Q: The target is an MliC family protein from Paraglaciecola: MFRFHKKYILLIVSMVLTACGQSTEMTSEQEYYEVTYDCERGQPILVHFYKEQELAELIREGQVTELKQEPSASGYYYTNMKVSIRGKGNELTLEIGRMAAITCRAR

The starting nanobody, numbered sequentially, is: EVQLVESGGGLVQPGGSLRLSCAASGRTFSDSSLAWFRQAPGQEREFVAGITRTGNVKLYADSVRGRFTNSRDNSKNTLYLQMNSLRAEDTAVYYCAAMTYGNTGTLNDGEYYDYWGQGTLVTVSS

The two are predicted to dock like this:
């Protein structure tokens, strides 16, 4: 389950809060999806996906990193050449530089 | 090309408030992630506050969180920093910086910012 953010009040969201306590609503005309992931290592991460702008915002451990979408055979791929996220369905793989990949799953 | 001009610096008493402005000229202000950095004499430049090009994510240095508020007004091509509860250690030259569309990176890392203003001096003293 993902949240779709737009500038308006979410009538439906009140029934969803029992699952994971998600953040809601922005006052922007930009459409984006907000997903929290629990990772096999490290703290949870928060990602904003802007499909029309081909951009992602990765919020992780006191940092905010912007990533551009790049072509992918399956699922999505966002990168700035040092940091990347790729995924499909509920799974996200995070790579930072030469570190071992970190597998994360949507909450 | 973007030119950034800071204003609103000055002398203020401890506990006081100032509002800094950064006026941008040129194209692509609305496509840029924006930040404030500061540098005190004899110290390295440090991140203060940032806001993503989408406007949806703001980040603050621990030393200013709760006291400073960063905002942007794309209709006026202006970035603002509201500084409340000022302390002597906030004394510094404050710089506005922009990370343009062609450059995606980490918001609190100055190496990703393409354009910088000349700075405005904030002095917090009795």
């Amino acid at each position: 389950m993902f949240r779709f953010h737009k500038k308006y009040i979410l009538l439906i969201v009140s029934m969803v809060l029992t699952a994971c306590g998600q953040s809601t609503e922005m006052t922007s005309e930009q459409e984006y999806y907000e997903v929290t992931y629990d990772c096999e290592r490290g703290q949870p991460i928060l990602v904003h996906f802007y499909k029309e702008q081909e951009l992602a915002e990765l919020i992780r451990e006191g940092q905010v990193t912007e990533l551009k979408q790049e072509p992918s055979a399956s699922g999505y791929y966002y990168t700035n050449m040092k940091v990347s996220i790729r995924g499909k369905g509920n799974e996200l793989t995070l790579e930072i530089g030469r570190m071992a990949a970190i597998t994360c799953r949507a909450r | 090309e973007v030119q950034l001009v800071e204003s609103g610096g000055g002398l203020v008493q401890p506990g006081g408030s100032l509002r800094l402005s950064c006026a941008a000229s040129g194209r692509t202000f609305s496509d840029s992630s924006l930040a404030w950095f500061r540098q005190a004499p004899g110290q390295e430049r440090e991140f203060v506050a940032g806001i993503t090009r989408t406007g949806n994510v703001k980040l603050y240095a621990d030393s200013v969180r709760g006291r400073f508020t960063n905002s942007r007004d794309n209709s006026k091509n202006t970035l603002y920093l509201q500084m409340n509860s000022l302390r002597a250690e906030d004394t510094a030259v404050y710089y506005c910086a922009a990370m343009t569309y062609g450059n995606t990176g980490t918001l609190n890392d100055g190496e990703y910012y393409d354009y910088w203003g000349q700075g405005t001096l904030v002095t917090v003293s009795s």

A: All structures and binding outcomes here are computed, not measured.

Q: The first trial is G102T+Y112V, in the binder's CDR3. Gly102 grazes target Lys68, and Tyr112 grazes target Lys82. What happens?

A: The pair is computed to be roughly neutral, so the starting design remains the parent, the best so far. Thr102 still grazes Lys68, while Val112 makes no lasting contact. Despite added contacts with target Glu66 elsewhere, these positions seem peripheral.

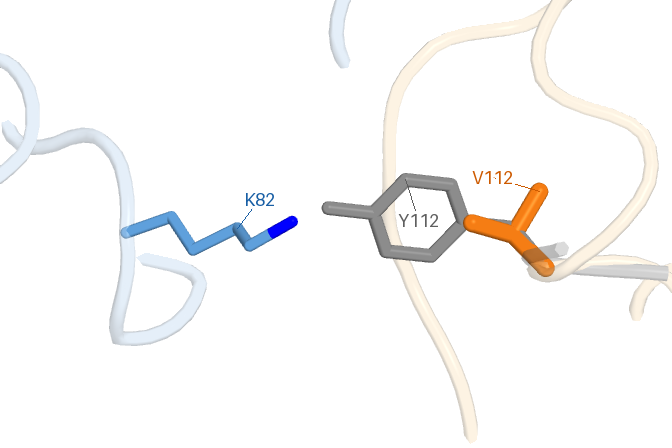
Y112V near target Lys82, with the old side chain gray, the new one orange and target residues blue. The close-ups each come from a single predicted structure, whose polar contacts are dashed; the text counts only contacts that most of the models share.

Q: What about N56R+Y101D? In CDR2, Asn56 hydrogen-bonds to target Tyr50 and lies against Tyr32; in CDR3, Tyr101 rests on target Lys68.

A: This is expected to hurt. Arg56 lies against both target tyrosines without the hydrogen bond, and Asp101 loses Lys68. Either loss could be responsible.

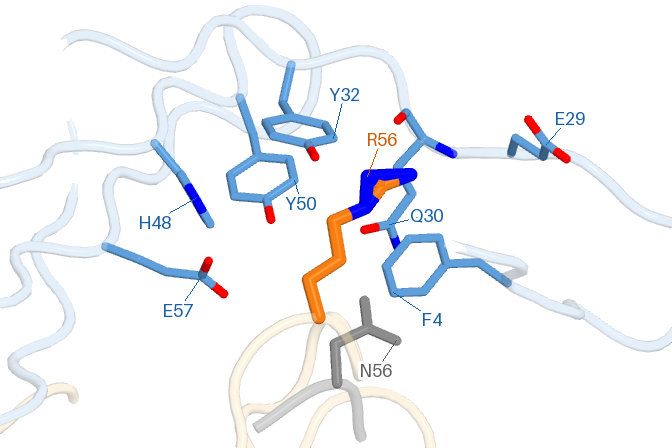
N56R with target Tyr32, Tyr50 and their neighbors.

Q: And S33I+T104V? Ser33 in CDR1 hydrogen-bonds to target Glu66, and Thr104 in CDR3 touches target Glu66 and Lys68.

A: The calculation strongly disfavors it and finds no reliable binding pose. Both replacements remove a hydroxyl near Glu66, and isoleucine adds branched bulk that may not fit.

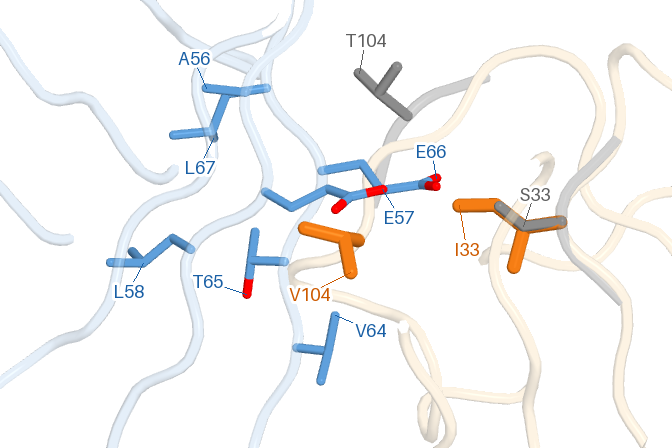
T104V+S33I laid onto the parent's pose, near target Thr65, Glu66 and Leu67.

Q: N56V+G105F replaces the binder's partner for target Tyr50, along with Gly105, whose backbone hydrogen-bonds to that of target Glu66. How does it fare?

A: It is computed to be highly unfavorable, with no dependable pose. Valine's side chain cannot hydrogen-bond, and a phenyl ring may keep the backbones apart.

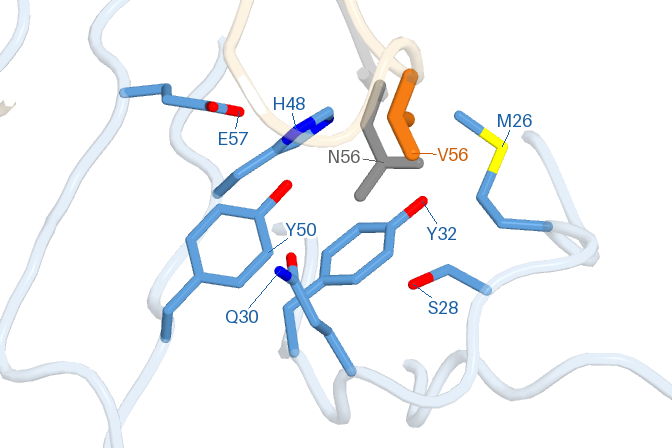
N56V laid onto the parent's pose, near target Gln30, Tyr32 and Tyr50.

Q: Next is S33A+N108D. Ser33 bonds to target Glu66, while Asn108 in CDR3 brushes target Gly62, Gln63 and Val64.

A: This is expected to help and becomes the parent. Ala33 only skims Glu66, and Asp108 skims Gln63, but binder Thr52 and Arg53 gain contacts with Glu66, including a backbone hydrogen bond. Similar gains appeared in the neutral first trial, so they don't fully explain the improvement. The serine hydroxyl is apparently dispensable.

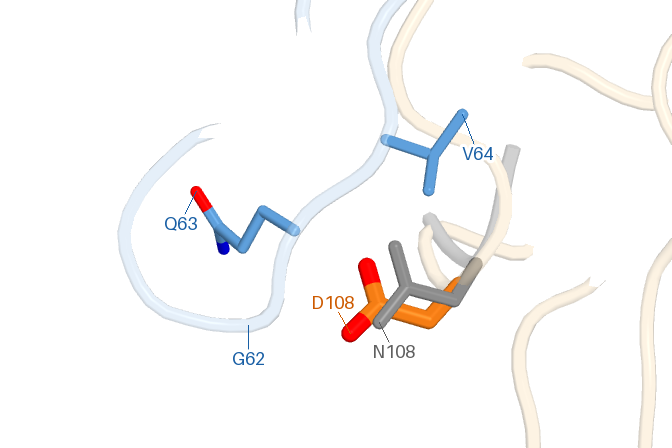
N108D beside target Gly62, Gln63 and Val64.

Q: What does T100S+T104W do in CDR3? Thr100 has no persistent target contact, and Thr104 sits against target Glu66 and Lys68.

A: The calculation favors it, and both replacements carry forward. Trp104 covers target Leu55, Glu66, Leu67, Lys68 and Asn80, with a backbone hydrogen bond to Asn80. Binder Thr54 also reaches Leu55, while Ser100 makes no lasting contact. The broad indole plausibly buries the leucines and the nonpolar stems of their charged neighbors, though its effect isn't isolated.

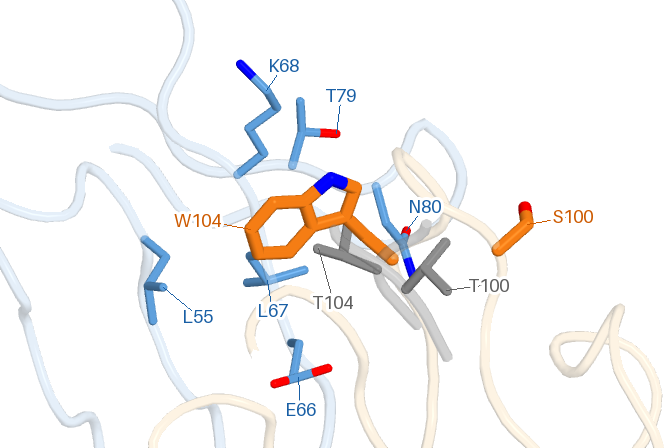
T104W+T100S with target Leu55, Glu66, Leu67, Lys68 and Asn80.

Q: And G55P+Y112F? Gly55 in CDR2 has no stable target contact; Tyr112 brushes target Asn80 and Lys82.

A: The pair is computed to be unfavorable. Neither new residue engages the target, and binder Asn56 loses a hydrogen bond it had formed with target Lys7. Proline may restrict the loop that positions Asn56.

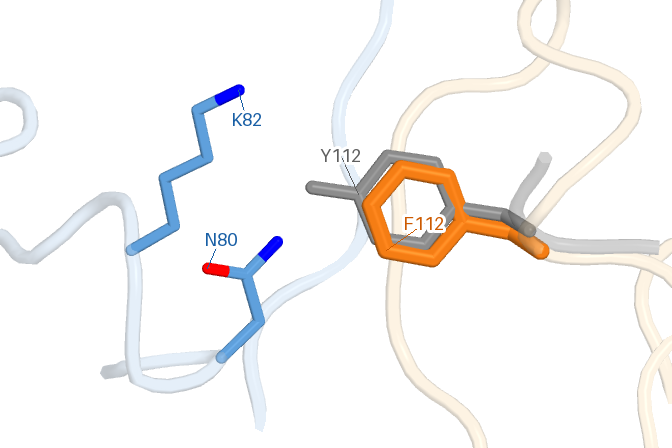
Y112F near target Asn80 and Lys82.

Q: What about M99I+Y101D in CDR3? Met99 grazes target Glu66, and Tyr101 no longer holds a target contact in this parent.

A: It is expected to help, giving a new parent. Neither Ile99 nor Asp101 steadily touches the target, so contacts don't explain the gain. Y101D also appeared in a losing pair, but with N56R, and when Tyr101 still had a contact to lose.

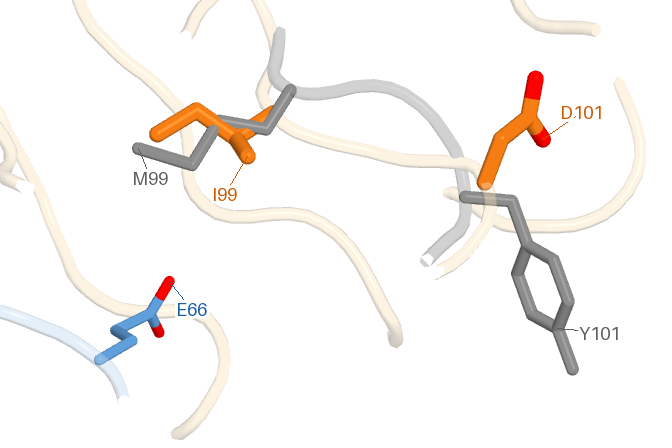
M99I+Y101D with target Glu66.

Q: Consider T54D+L107I. In CDR2, Thr54 nestles among target Gln30, Tyr50 and Leu55 and hydrogen-bonds to Glu57. In CDR3, Leu107 meets target Val64 through packing and a backbone hydrogen bond.

A: This is strongly disfavored by the calculation, leaving the pose uncertain. Aspartate would put a negative charge beside Glu57, and isoleucine's branching near the backbone could disturb the pairing with Val64.

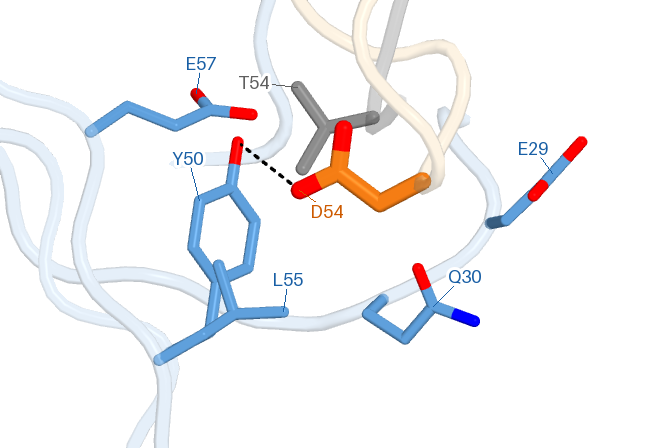
T54D with target Gln30, Tyr50, Leu55 and Glu57.

Q: How about G55Q+N56T? Gly55 now grazes target Lys7, and Asn56 hydrogen-bonds to target Lys7, Gln30 and Tyr50.

A: It is expected to hurt. Gln55 gains a backbone hydrogen bond to Lys7; Thr56 keeps Lys7 and Tyr50 and touches Tyr32, but loses Gln30. Elsewhere, binder Asp108 bonds to target Gln63, while binder Val57 leaves target Glu57. Threonine may be an incomplete substitute for asparagine's amide, which both donates and accepts through separate atoms.

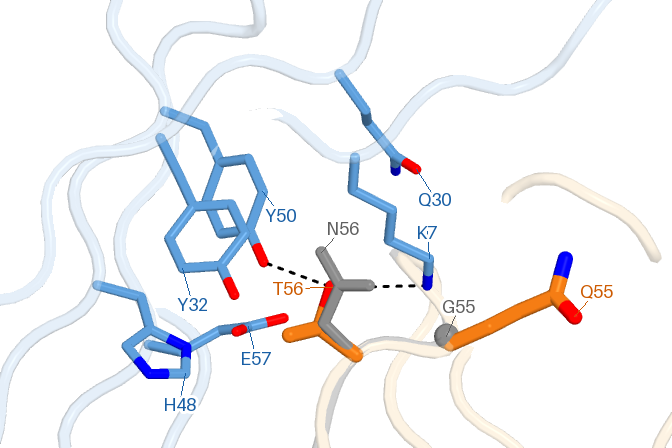
N56T+G55Q with target Lys7, Gln30, Tyr32 and Tyr50.

Q: And V57Q+Y112H? Val57 in CDR2 rests on target Glu57, Ile59 and Val64, while Tyr112 skims target Asn80 and Lys82.

A: The pair is computed to be very unfavorable. Gln57 hydrogen-bonds to target His48 and still touches Glu57 and Ile59, but both it and binder Leu59 lose Val64. His112 makes no lasting contact. A new hydrogen bond seemingly cannot repay the disrupted hydrophobic packing.

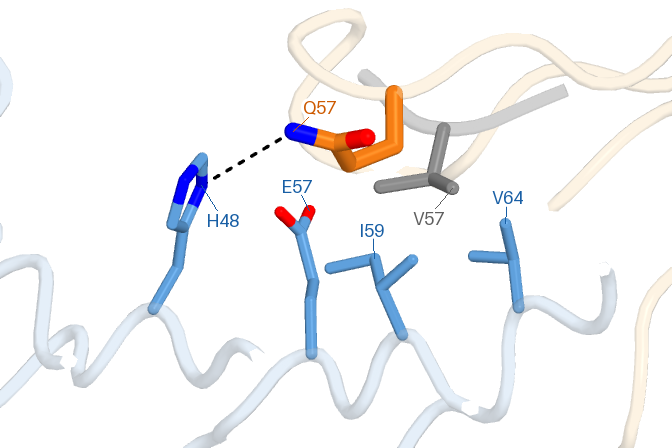
V57Q with target His48, Glu57, Ile59 and Val64.

Q: W104V+D108N changes the tryptophan spanning target Leu55, Glu66 to Lys68 and Asn80, and the aspartate grazing target Gln63. What follows?

A: The calculation disfavors it. Val104 loses Leu55 and the hydrogen bond to Asn80, and binder Arg53 loses its salt bridge to Glu66. Gains elsewhere, including Asn108 bonding to target Gly62's backbone and binder Asp109 pairing with target Lys82, don't compensate. Valine probably covers too little surface. It does permit a pose here, which casts suspicion on Ile33 in S33I+T104V.

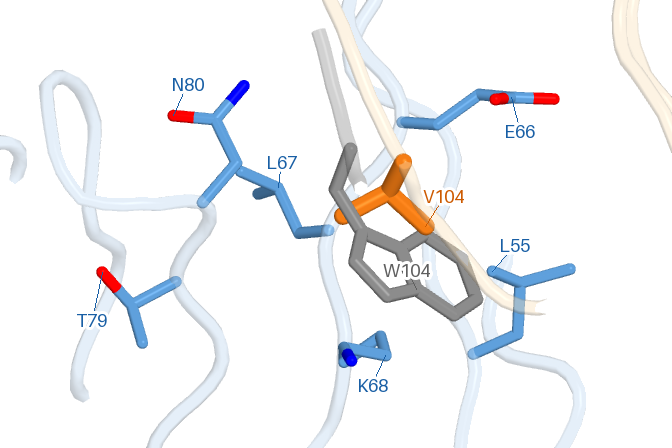
W104V with target Leu55, Glu66, Leu67, Lys68 and Asn80.

Q: What about R53P+L59V, in CDR2? Arg53 lies against target Leu55 and holds Glu66 by a salt bridge and a backbone hydrogen bond. Leu59 touches target Val64.

A: This is expected to hurt badly, and no credible pose emerges. Proline has neither the charge nor a backbone NH, and valine may fall short of Val64.

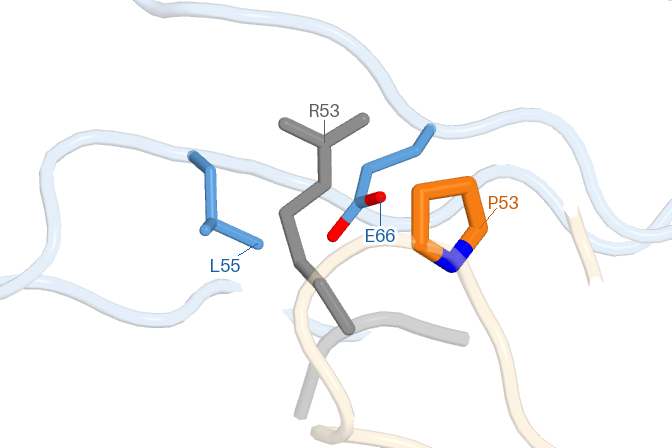
R53P near target Leu55 and Glu66.

Q: And G105S+L107F? These binder residues pair backbone to backbone with target Glu66 and Val64, respectively.

A: It is computed to be strongly unfavorable, without a reliable pose. Both new residues could in principle keep those bonds, so the likelier problem is added bulk against the target strand.

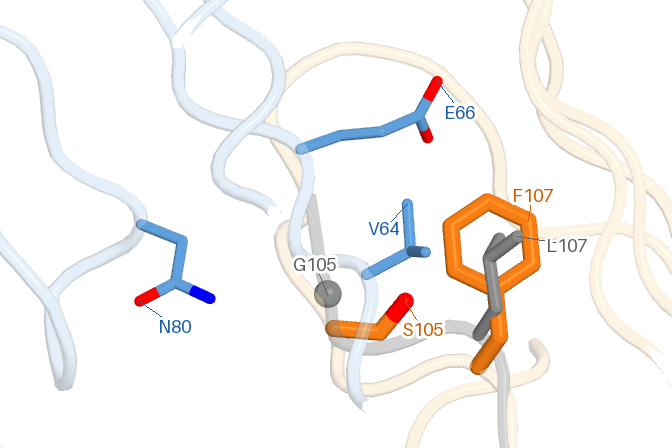
G105S+L107F laid onto the parent's pose, near target Val64, Glu66 and Asn80.

Q: R53K+G105P alters the binder's salt bridge to target Glu66 and its backbone pairing with that same residue. How does it do?

A: The calculation heavily disfavors it, and the pose is unresolved. Proline cannot donate a backbone hydrogen bond, which might suffice as an explanation. Lysine keeps the charge but lacks arginine's reach; its own effect is unknown.

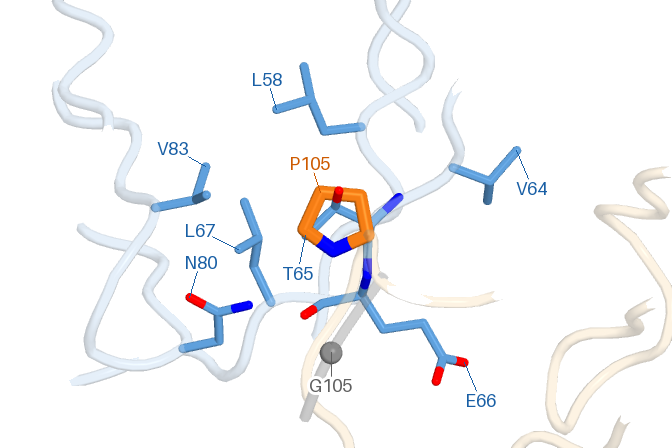
G105P laid onto the parent's pose, near target Val64, Thr65, Glu66 and Leu67.

Q: What of R53H+L59Y, again at the binder's contacts with target Leu55, Glu66 and Val64?

A: It is expected to hurt greatly, with no trustworthy pose. Histidine is shorter and mostly uncharged, so the salt bridge probably goes, and tyrosine may crowd Val64.

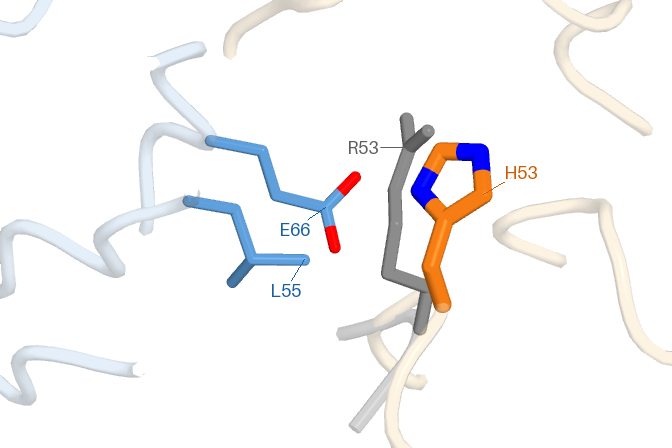
R53H near target Leu55 and Glu66.

Q: And R53H+N56F? Arg53 holds target Glu66, and Asn56 bonds to target Lys7, Gln30 and Tyr50.

A: This is computed to be highly unfavorable, also without a dependable pose. Phenylalanine cannot reproduce the amide's hydrogen bonds, likely compounding the loss of arginine.

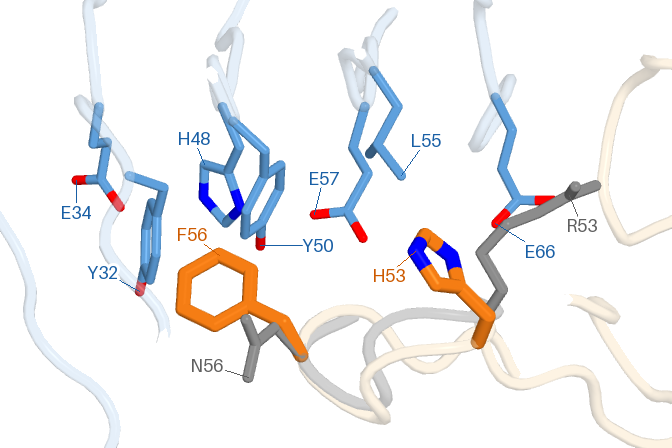
N56F+R53H laid onto the parent's pose, near target Tyr32, Tyr50, Leu55 and Glu66.

Q: Which design is best overall?

A: The one combining S33A+N108D, T100S+T104W and M99I+Y101D. The calculation favors it far above the start and gives it a confident interface: EVQLVESGGGLVQPGGSLRLSCAASGRTFSDSALAWFRQAPGQEREFVAGITRTGNVKLYADSVRGRFTNSRDNSKNTLYLQMNSLRAEDTAVYYCAAISDGNWGTLDDGEYYDYWGQGTLVTVSS

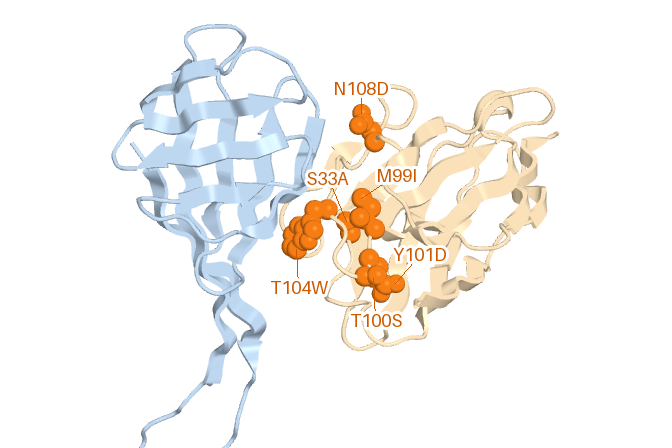
The final complex, with the target pale blue, the binder pale orange and side chains differing from the start as orange spheres.

Q: What does this target want from a binder?

A: The predictions favor a CDR3 that pairs with the target's Val64 to Glu66 strand: glycine at 105 and leucine at 107 for the backbone bonds, with Thr106 bonding to target Thr65. A broad tryptophan at 104 suits the patch around target Leu55, Leu67 and Asn80.

In CDR2, they favor arginine at 53 for target Glu66, neutral threonines at 52 and 54 for target Glu57, and asparagine at 56 for target Lys7, Gln30 and Tyr50. Binder Val57 and Leu59 supply aliphatic cover for target Val64.

They argue against bulk at 33 or 105, proline at 53, 55 or 105, negative charge at 54, and a polar side chain at 57. Because the replacements came in pairs, each single-position preference remains an inference.